# Mutating a nanobody against a cytidyltransferase-like protein

A phenylalanine lies just after the first residue of the target, a cytidyltransferase-like domain-containing protein. Its aromatic ring belongs to an N-terminal loop, part of a surface that also takes in strands and helices and mixes nonpolar side chains with charged ones. The binder is a nanobody of 123 residues. Every structure and outcome described here is a computational prediction, not a measurement.

Target sequence: MFYKNVSLVTGGFDPIHSGHISYFSRAKDFSDFLVVGINTEEWLTRKKGQYFQSWKERAEIIRHLTMVDAVITVPDDDQGSACGAIAKCLEIADKVIFCNGGDRGKSNTPETDKYGENPRVQFEFGIGGDDKMNSSSWILKGYFDRQRKLLGI

Starting nanobody: QVKLEESGGGSVQAGGSLRLSCAASGHISNWLRAGWFRQVPGKEREGVARIRIRRGTTWYADSVRDRFTISQDNAKNTVYLQMNSLKLEDTAIYYCTLLFLEEGEEYQFKTVWGQGTQVTVSS

Structure prediction before any mutation:
């Protein structure tokens, strides 16, 4: 394989914020090659009701971050899982270190169901603090609330 | 389509040097990594040296460390393997490989391999 180990993080990152930067930096510490998988607009729409930035816009921003070595698409599946991104990384690395934020449970996920006993997939949890999707939602909600007050609605 | 063309192989006496070249043709905007692998007939292919194109970070197998140097010339889309202090056990077919990101509707990894070039070290 091209790499002995790669680190993988996945998410919507919509919008990206400093909590995501901390998350990426900590994930990078597990290997010399960080892959960021970015979820689709359809995934975001299903999970959040809408999306803020296109996949292309999020990818362009993220690929220019200093700790990010590659950006890939997370294929959208029926469970909204990262399994497709893990599979893509297994094509290029002997071992994939799948890094989960502090908001993720340690079991009963599609990823642990499929890869939990796979010796080529290592799970790390509690990386970078709180749920990054919730933080993005709080940023957008805060902006919306300020606009509502400004407009008197 | 990305294609790789290797050159610089041949025969050399032990202790000698060779320089392998790997030229990539086609438009490559998102190179991630290039490398050299080698194979002795009847044995598994082994990684020799790798380089991250953007960052320049290198890796070497223990068997070639301090004797081999991988480098790049981005202007010519070419990767080199300088092989010094060659030993009999360095005799193999050497393969160049390139990992890049194929950008389309989905971003995905793509690997391309060269045809291989023979290196023969004699006493």
């Amino acid at each position: 394989m091209f790499y002995k180990n790669v680190s993988l993080v996945t998410g919507g990152f919509d919008p990206i914020h400093s909590g995501h930067i901390s998350y990426f930096s900590r994930a990078k510490d597990f290997s010399d090659f960080l892959v960021v998988g970015i979820n689709t607009e359809e995934w975001l729409t299903r999970k959040k009701g809408q999306y803020f930035q296109s996949w292309k816009e999020r990818a362009e921003i993220i690929r220019h971050l200093t700790m990010v070595d590659a950006v890939i698409t997370v294929p959208d599946d029926d469970q909204g899982s990262a399994c497709g991104a893990i599979a893509k990384c297994l094509e290029i690395a002997d071992k994939v270190i799948f890094c989960n934020g502090g908001d993720r449970g340690k079991s009963n996920t599609p990823e642990t169901d499929k890869y939990g006993e796979n010796p080529r997939v290592q799970f790390e949890f509690g990386i970078g603090g709180d749920d990054k999707m919730n933080s993005s939602s709080w940023i957008l909600k805060g902006y919306f609330d300020r606009q509502r007050k400004l407009l008197g609605i | 389509q990305v294609k790789l063309e290797e050159s610089g192989g041949g025969s050399v006496q032990a202790g000698g040097s060779l320089r392998l070249s790997c030229a990539a043709s086609g438009h490559i905007s998102n190179w991630l990594r290039a490398g050299w692998f080698r194979q002795v007939p009847g044995k598994e292919r082994e990684g020799v040296a790798r380089i991250r194109i953007r960052r320049g970070t290198t890796w070497y197998a223990d068997s070639v460390r301090d004797r081999f140097t991988i480098s790049q010339d981005n202007a010519k889309n070419t990767v080199y393997l300088q092989m010094n202090s060659l030993k009999l056990e360095d005799t193999a077919i050497y393969y160049c490989t390139l990992l890049f990101l194929e950008e389309g509707e989905e971003y995905q990894f793509k690997t391309v391999w060269g045809q291989g070039t023979q290196v023969t070290v004699s006493s």

Residues are numbered sequentially along each chain, without an antibody numbering scheme. Mutations always refer to the nanobody, and each design is made from the running best and compared with it. At the outset, the model cannot place the nanobody on the target with confidence.

## 1. L98A and T111Y

With L98A and T111Y, both in CDR3, computed binding goes down. One side chain shrinks and the other becomes a large aromatic, but neither version of the nanobody has a reliable placement, so contacts cannot explain the decline. The starting sequence remains the running best.

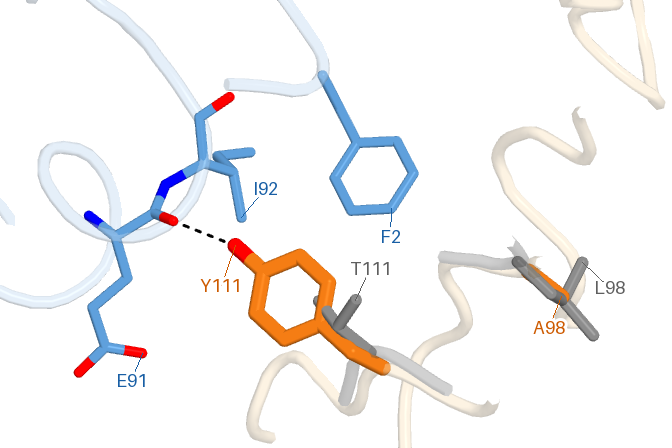
T111Y and L98A are shown with target F2, E91 and I92, with old side chains in gray, new ones in orange and target residues in blue. The close-ups each come from a single predicted structure, whose polar contacts are dashed; only those that persist from model to model count as bonds in the text.

## 2. R54K and L101V

R54K in CDR2 and L101V in CDR3 make the nanobody far more likely to bind, by the model. It now has a defined position, with K54 grazing target R63 and V101 lightly touching target A70 and V71. Such faint contacts do not account for the gain, although the smaller side chains may let the loops settle. Both mutations are carried forward.

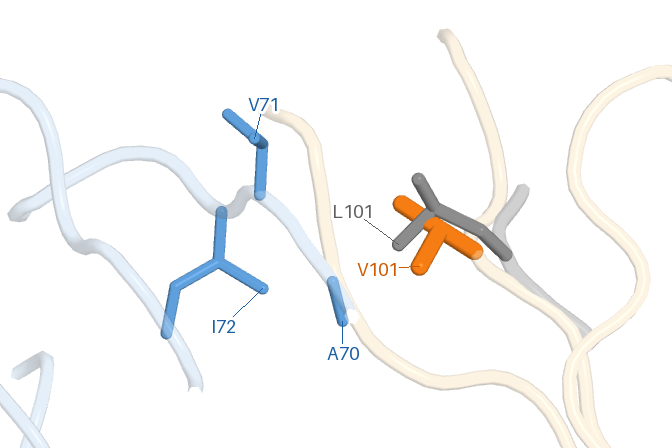
L101V is shown with target A70, V71 and I72.

## 3. F109L and T111V

Pairing F109L with T111V in CDR3 lowers computed binding. The F109 ring lies against a largely nonpolar patch of target V35, A70, I72, K88, C89 and I92, whereas leucine reaches only I72, C89 and I92. V111 keeps the contact with target F2 and adds I92. Target K88 also loses its salt bridge to nanobody E106 and its hydrogen bond to the nanobody's Y107 backbone, suggesting a looser loop. The pair is dropped.

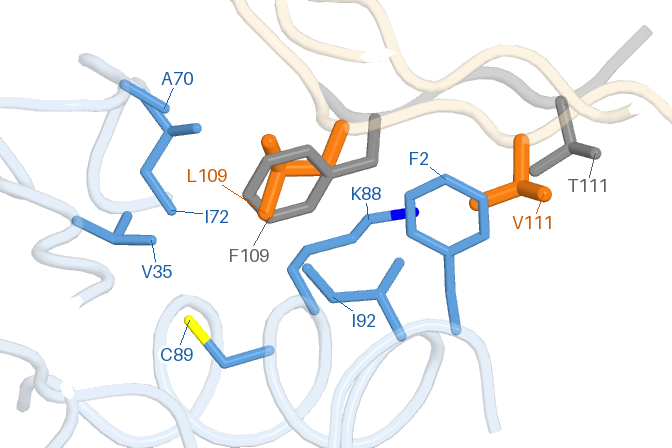
F109L and T111V appear with target F2, V35, A70, I72, K88, C89 and I92.

## 4. R52K and E106K

Computed binding falls sharply with R52K in CDR2 and E106K in CDR3. R52 forms a salt bridge with target D32, hydrogen-bonds to its backbone and rests on target F33; lysine merely brushes D32. K106 still meets target T73, but the charge reversal removes the salt bridge to target K88 and may repel that lysine. Nanobody Y107 and Q108 lose hold of K88 too. Neither mutation is kept.

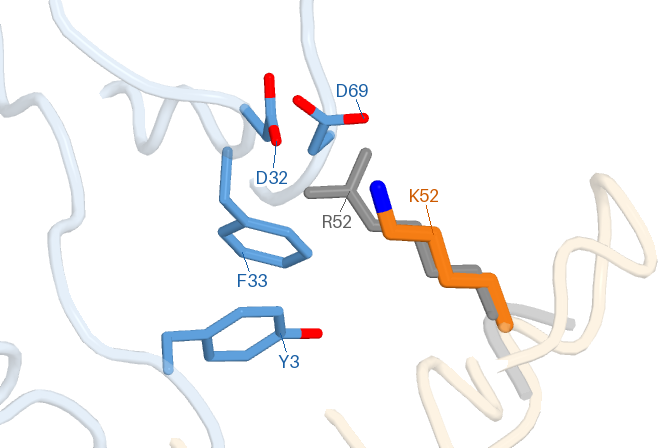
R52K is drawn with target Y3, D32, F33 and D69.

## 5. R52H and Y107M

The design carrying R52H and Y107M is less likely to bind, by the model, and is set aside. H52 stays against target F33 but gives up D32. In CDR3, M107 preserves the contact with target W55 and the main-chain hydrogen bonds to target T73, while losing target I72 and the bond to K88. A flexible methionine may fill this space less well than a flat ring.

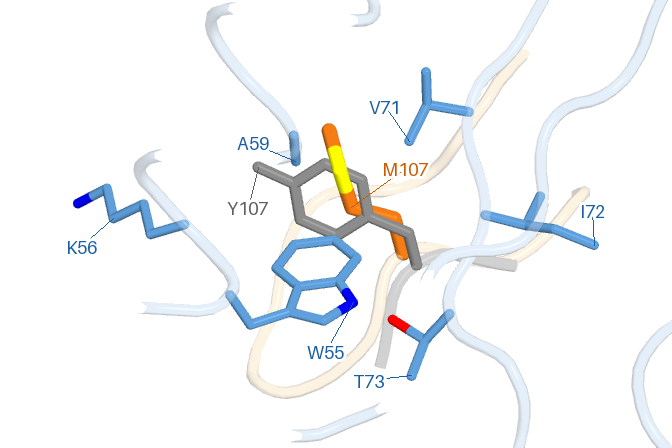
Y107M is shown with target W55, V71, I72 and T73.

## 6. N30K and F109L

N30K in CDR1, together with F109L, brings a large drop in computed binding. N30 hydrogen-bonds to target R63, whereas lysine puts a positive charge beside that arginine, which is probably unfavorable. L109 retains only target I72 and I92, and nanobody residues 106 to 108 lose their contacts with target K88. New contacts between nanobody R50 and target F2 do not compensate, and the running best stands.

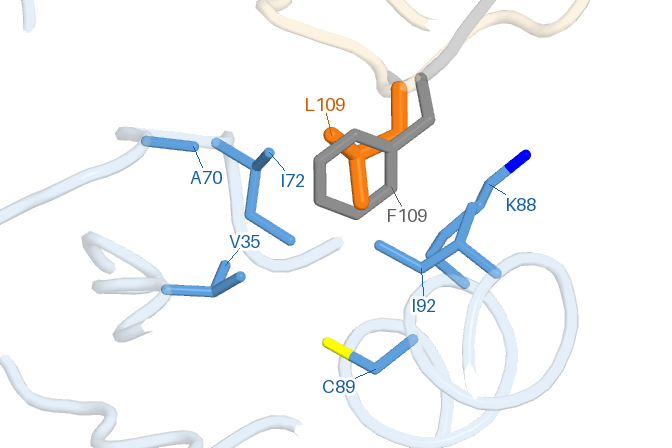
F109L appears with target V35, A70, I72, K88, C89 and I92.

## 7. N30D and V101W

With N30D and V101W, the model rates binding as much less likely. The nanobody no longer has a dependable placement, so new contacts cannot be read. Aspartate might in principle suit target R63, while tryptophan may be too bulky beside target A70 and V71, but their effects cannot be separated. Both are discarded.

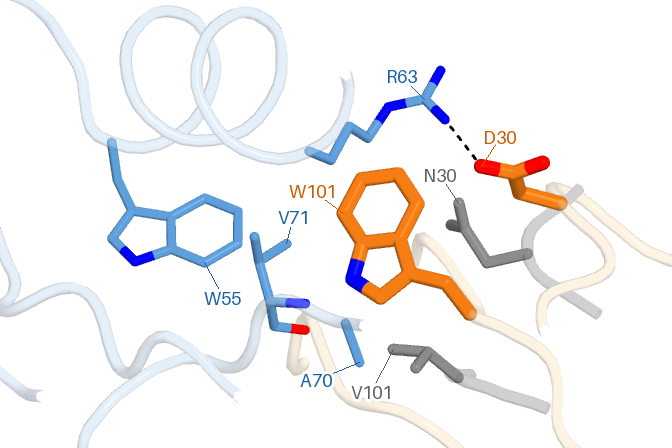
V101W and N30D are drawn with target W55, R63, A70 and V71.

## 8. R33M and Q108T

Computed binding goes up with R33M in CDR1 and Q108T in CDR3. M33 gives up the arginine's hydrogen bond to the backbone of target F2 but still lies against F2 and Y3, and an uncharged side chain plausibly suits these rings. T108 touches target K88 as glutamine did, and nanobody R50 gains contact with F2. The pair enters the running best, with neither mutation tested alone.

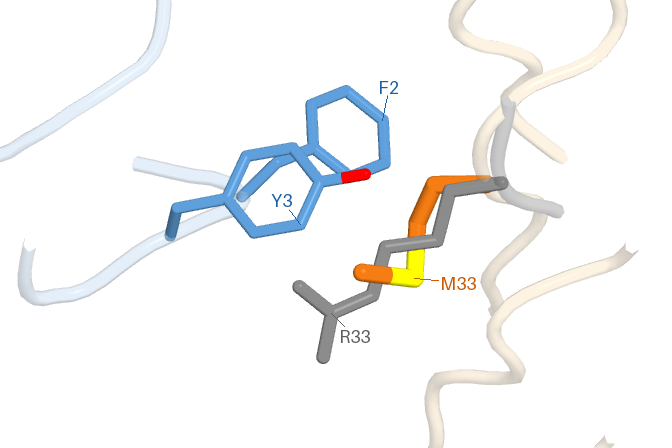
R33M is shown with target F2 and Y3.

## 9. N30G and Y107P

N30G and Y107P send computed binding steeply down. Glycine has no side chain to bond with target R63. P107 keeps target W55 and a backbone-to-backbone bond with T73, but loses target I72 and its other hydrogen bonds to T73 and K88, consistent with proline lacking an amide hydrogen. The salt bridge from nanobody E106 to target K88 also disappears. The design is abandoned.

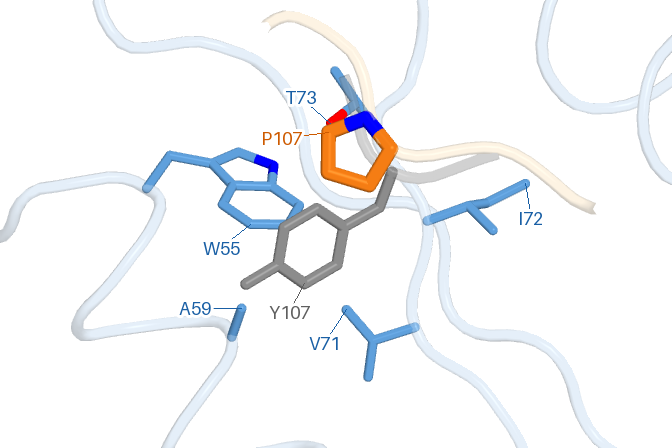
Y107P appears with target W55, V71, I72 and T73.

## 10. L32H and F109L

Combining L32H in CDR1 with F109L leaves the nanobody far less likely to bind, by the model. L32 nestles against target F33 and A70, whereas the more polar histidine finds no lasting contact. L109 loses target V35 and K88, and nanobody R52 loses its salt bridge to target D32. Thinner nonpolar contact in two loops is a likely cause. Neither mutation is retained.

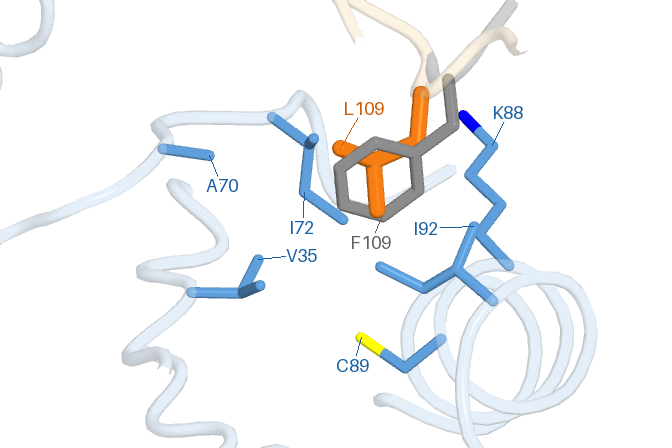
F109L is drawn with target V35, A70, I72, K88, C89 and I92.

## 11. Y107L and F109W

Under Y107L and F109W, computed binding drops substantially. W109 covers the same target residues as phenylalanine and adds A70, but L107 loses target I72 and the hydrogen bond to K88. Farther off, nanobody N30, L32 and R52 lose interactions with target R63, F33 and D32, respectively. The larger ring may shift the whole nanobody, though the leucine could also be responsible. The running best is unchanged.

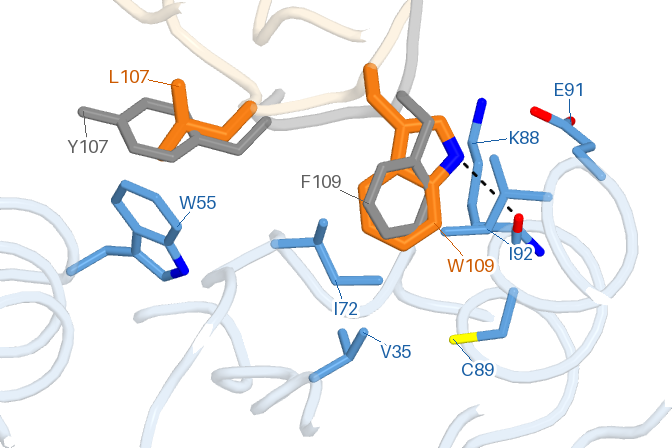
F109W and Y107L are shown with target V35, W55, I72, K88, C89 and I92.

## 12. R52N and T111A

R52N and T111A raise computed binding. N52 only skims target F33 and D69, so the arginine's salt bridge to target D32 appears dispensable. A111 stays against target F2, framework residue W113 now reaches that ring, and nanobody R55 gains a hydrogen bond to the backbone of target T66. The smaller side chains may allow their neighbors to approach more closely. Both are carried forward.

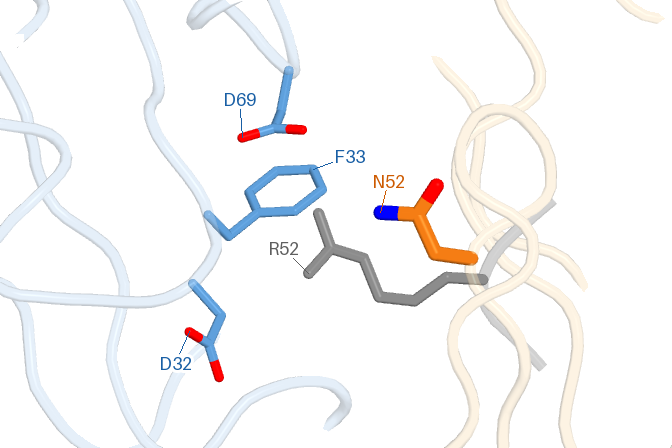
R52N appears with target D32, F33 and D69.

## 13. L99I and V101L

The CDR3 mutations L99I and V101L cut computed binding heavily. L99 touches target F2, Y3 and I92, and isoleucine, which branches nearer the backbone, loses Y3. L101 remains in faint contact with target A70 and V71 and adds I72. These modest changes explain little of so large a fall, although V101L does reverse one of the mutations in design 2. The pair is dropped.

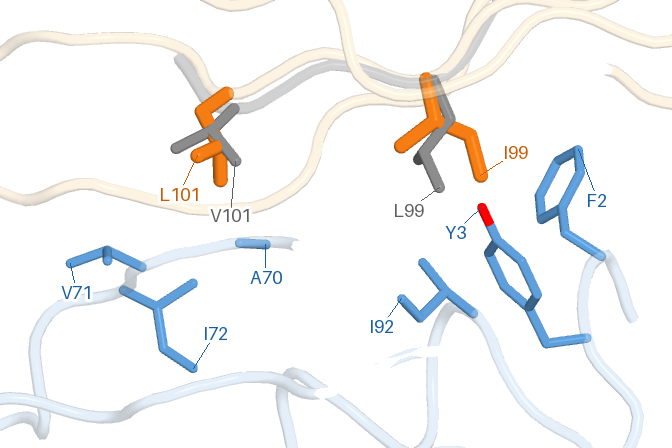
L99I and V101L are drawn with target F2, Y3, A70, V71, I72 and I92.

## 14. N52M and R55H

Binding becomes less likely, by the model, with N52M and R55H in CDR2. M52 gains nonpolar contact with target Y3 and F33. R55, despite lying near the positive target K28, forms a salt bridge with target D69 and bonds to the T66 backbone; histidine holds neither. Nanobody K54 also loses its hydrogen bond to the backbone of target V68. The polar losses seem to outweigh the gain, and the design is not kept.

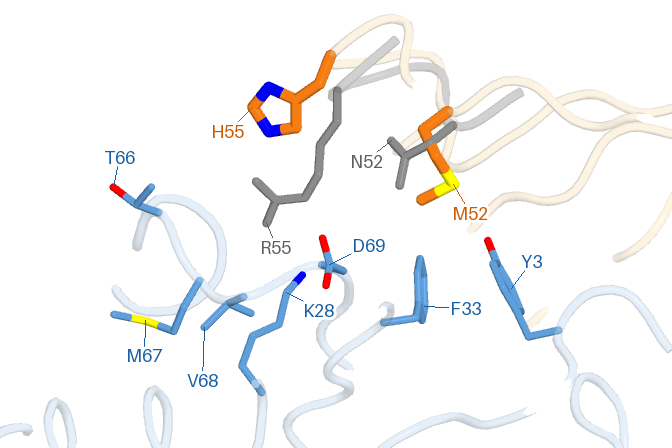
R55H and N52M are shown with target Y3, K28, F33, T66, V68 and D69.

## 15. R50L and Y107S

R50L in CDR2 and Y107S reduce computed binding. R50 lies along target F2 and hydrogen-bonds to its backbone, whereas leucine only grazes it. S107 loses target W55, I72 and the main-chain hydrogen bonds, leaving light contact with target T73, P75 and K88. This suggests that the side chain helps position the backbone. Nanobody E106 loses its salt bridge as well, and the running best stays.

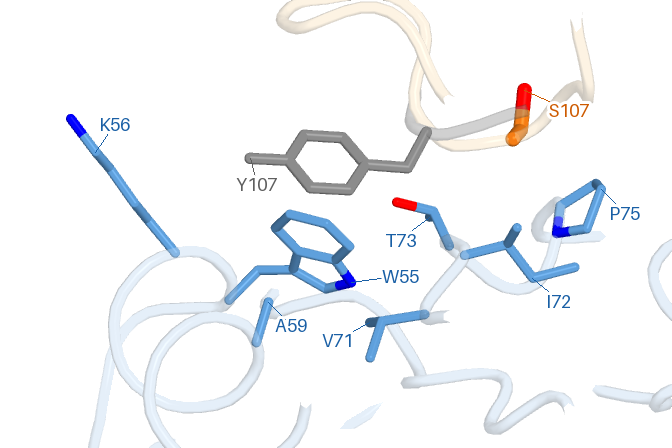
Y107S appears with target W55, I72, T73 and P75.

## 16. L32M and R50P

A large fall in computed binding follows L32M and R50P. M32 meets target F33 and A70 just as leucine does, but P50 loses all stable contact, including that with target F2. Proline may also distort the local backbone, making it the likelier cause. Nanobody F109 slips off target A70 too. Both mutations are discarded.

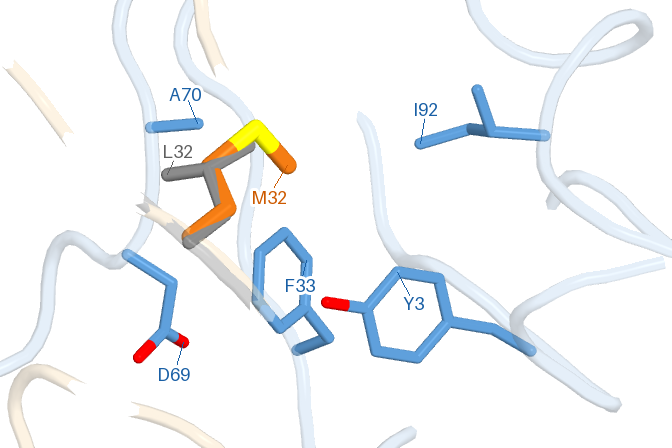
L32M is drawn with target Y3, F33, D69, A70 and I92.

## 17. Y107F and F109L

With Y107F and F109L, computed binding declines. F107 lacks the hydroxyl but keeps target W55, I72 and the bonds to T73, while L109 loses target V35 and A70. Target K88 loses its interactions with nanobody residues 106 to 108. Because design 3 shows similar losses with tyrosine intact, the missing hydroxyl need not be the cause. The pair is not retained.

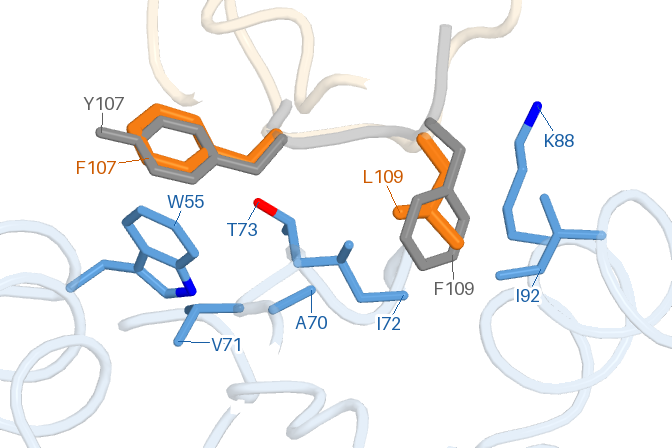
Y107F and F109L are shown with target W55, A70, I72, T73, K88 and I92.

## The resulting nanobody

Design 12 is the overall best, carrying R33M, R52N, R54K, L101V, Q108T and T111A. By the model, it is far more likely to bind than the starting nanobody, and its interface is predicted with confidence.

Final sequence: QVKLEESGGGSVQAGGSLRLSCAASGHISNWLMAGWFRQVPGKEREGVARINIKRGTTWYADSVRDRFTISQDNAKNTVYLQMNSLKLEDTAIYYCTLLFVEEGEEYTFKAVWGQGTQVTVSS

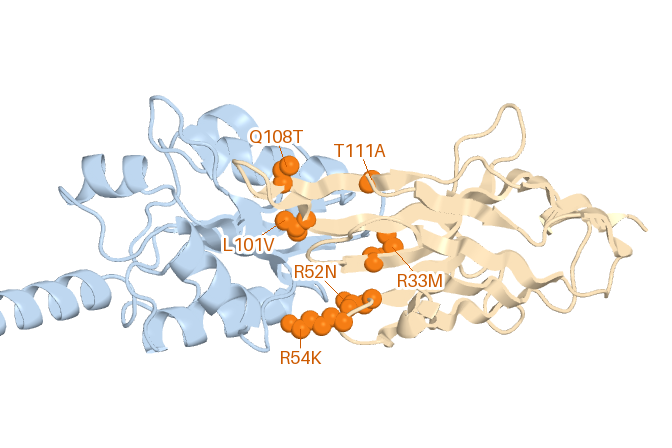
The final complex is shown with the target in pale blue, the nanobody in pale orange and side chains that differ from the start as orange spheres.

## What the predictions favor

The predictions favor enclosing target F2, here with nanobody M33, R50, T97, L99 and A111 and the framework aromatics F37 and W113. In CDR3, they favor phenylalanine at 109 on the patch around target I72, C89 and I92, tyrosine at 107 against target W55 with its backbone bonded to T73, and an acidic residue at 106 facing target K88. In the other loops, they favor a nonpolar side chain at 32 against target F33 and A70, asparagine at 30 for target R63, lysine at 54 for the target V68 backbone, and arginine at 55 for target D69. Compact residues at 52, 101 and 111 accompany the predicted gains.

Since mutations come in pairs, these preferences are inferences. The predictions argue against lysine at 30 or 106, proline at 50 or 107, histidine at 32 or 55, and a larger residue at 101. Every design that replaces nanobody Y107 or F109, or breaks the salt bridge to target K88, has lower computed binding.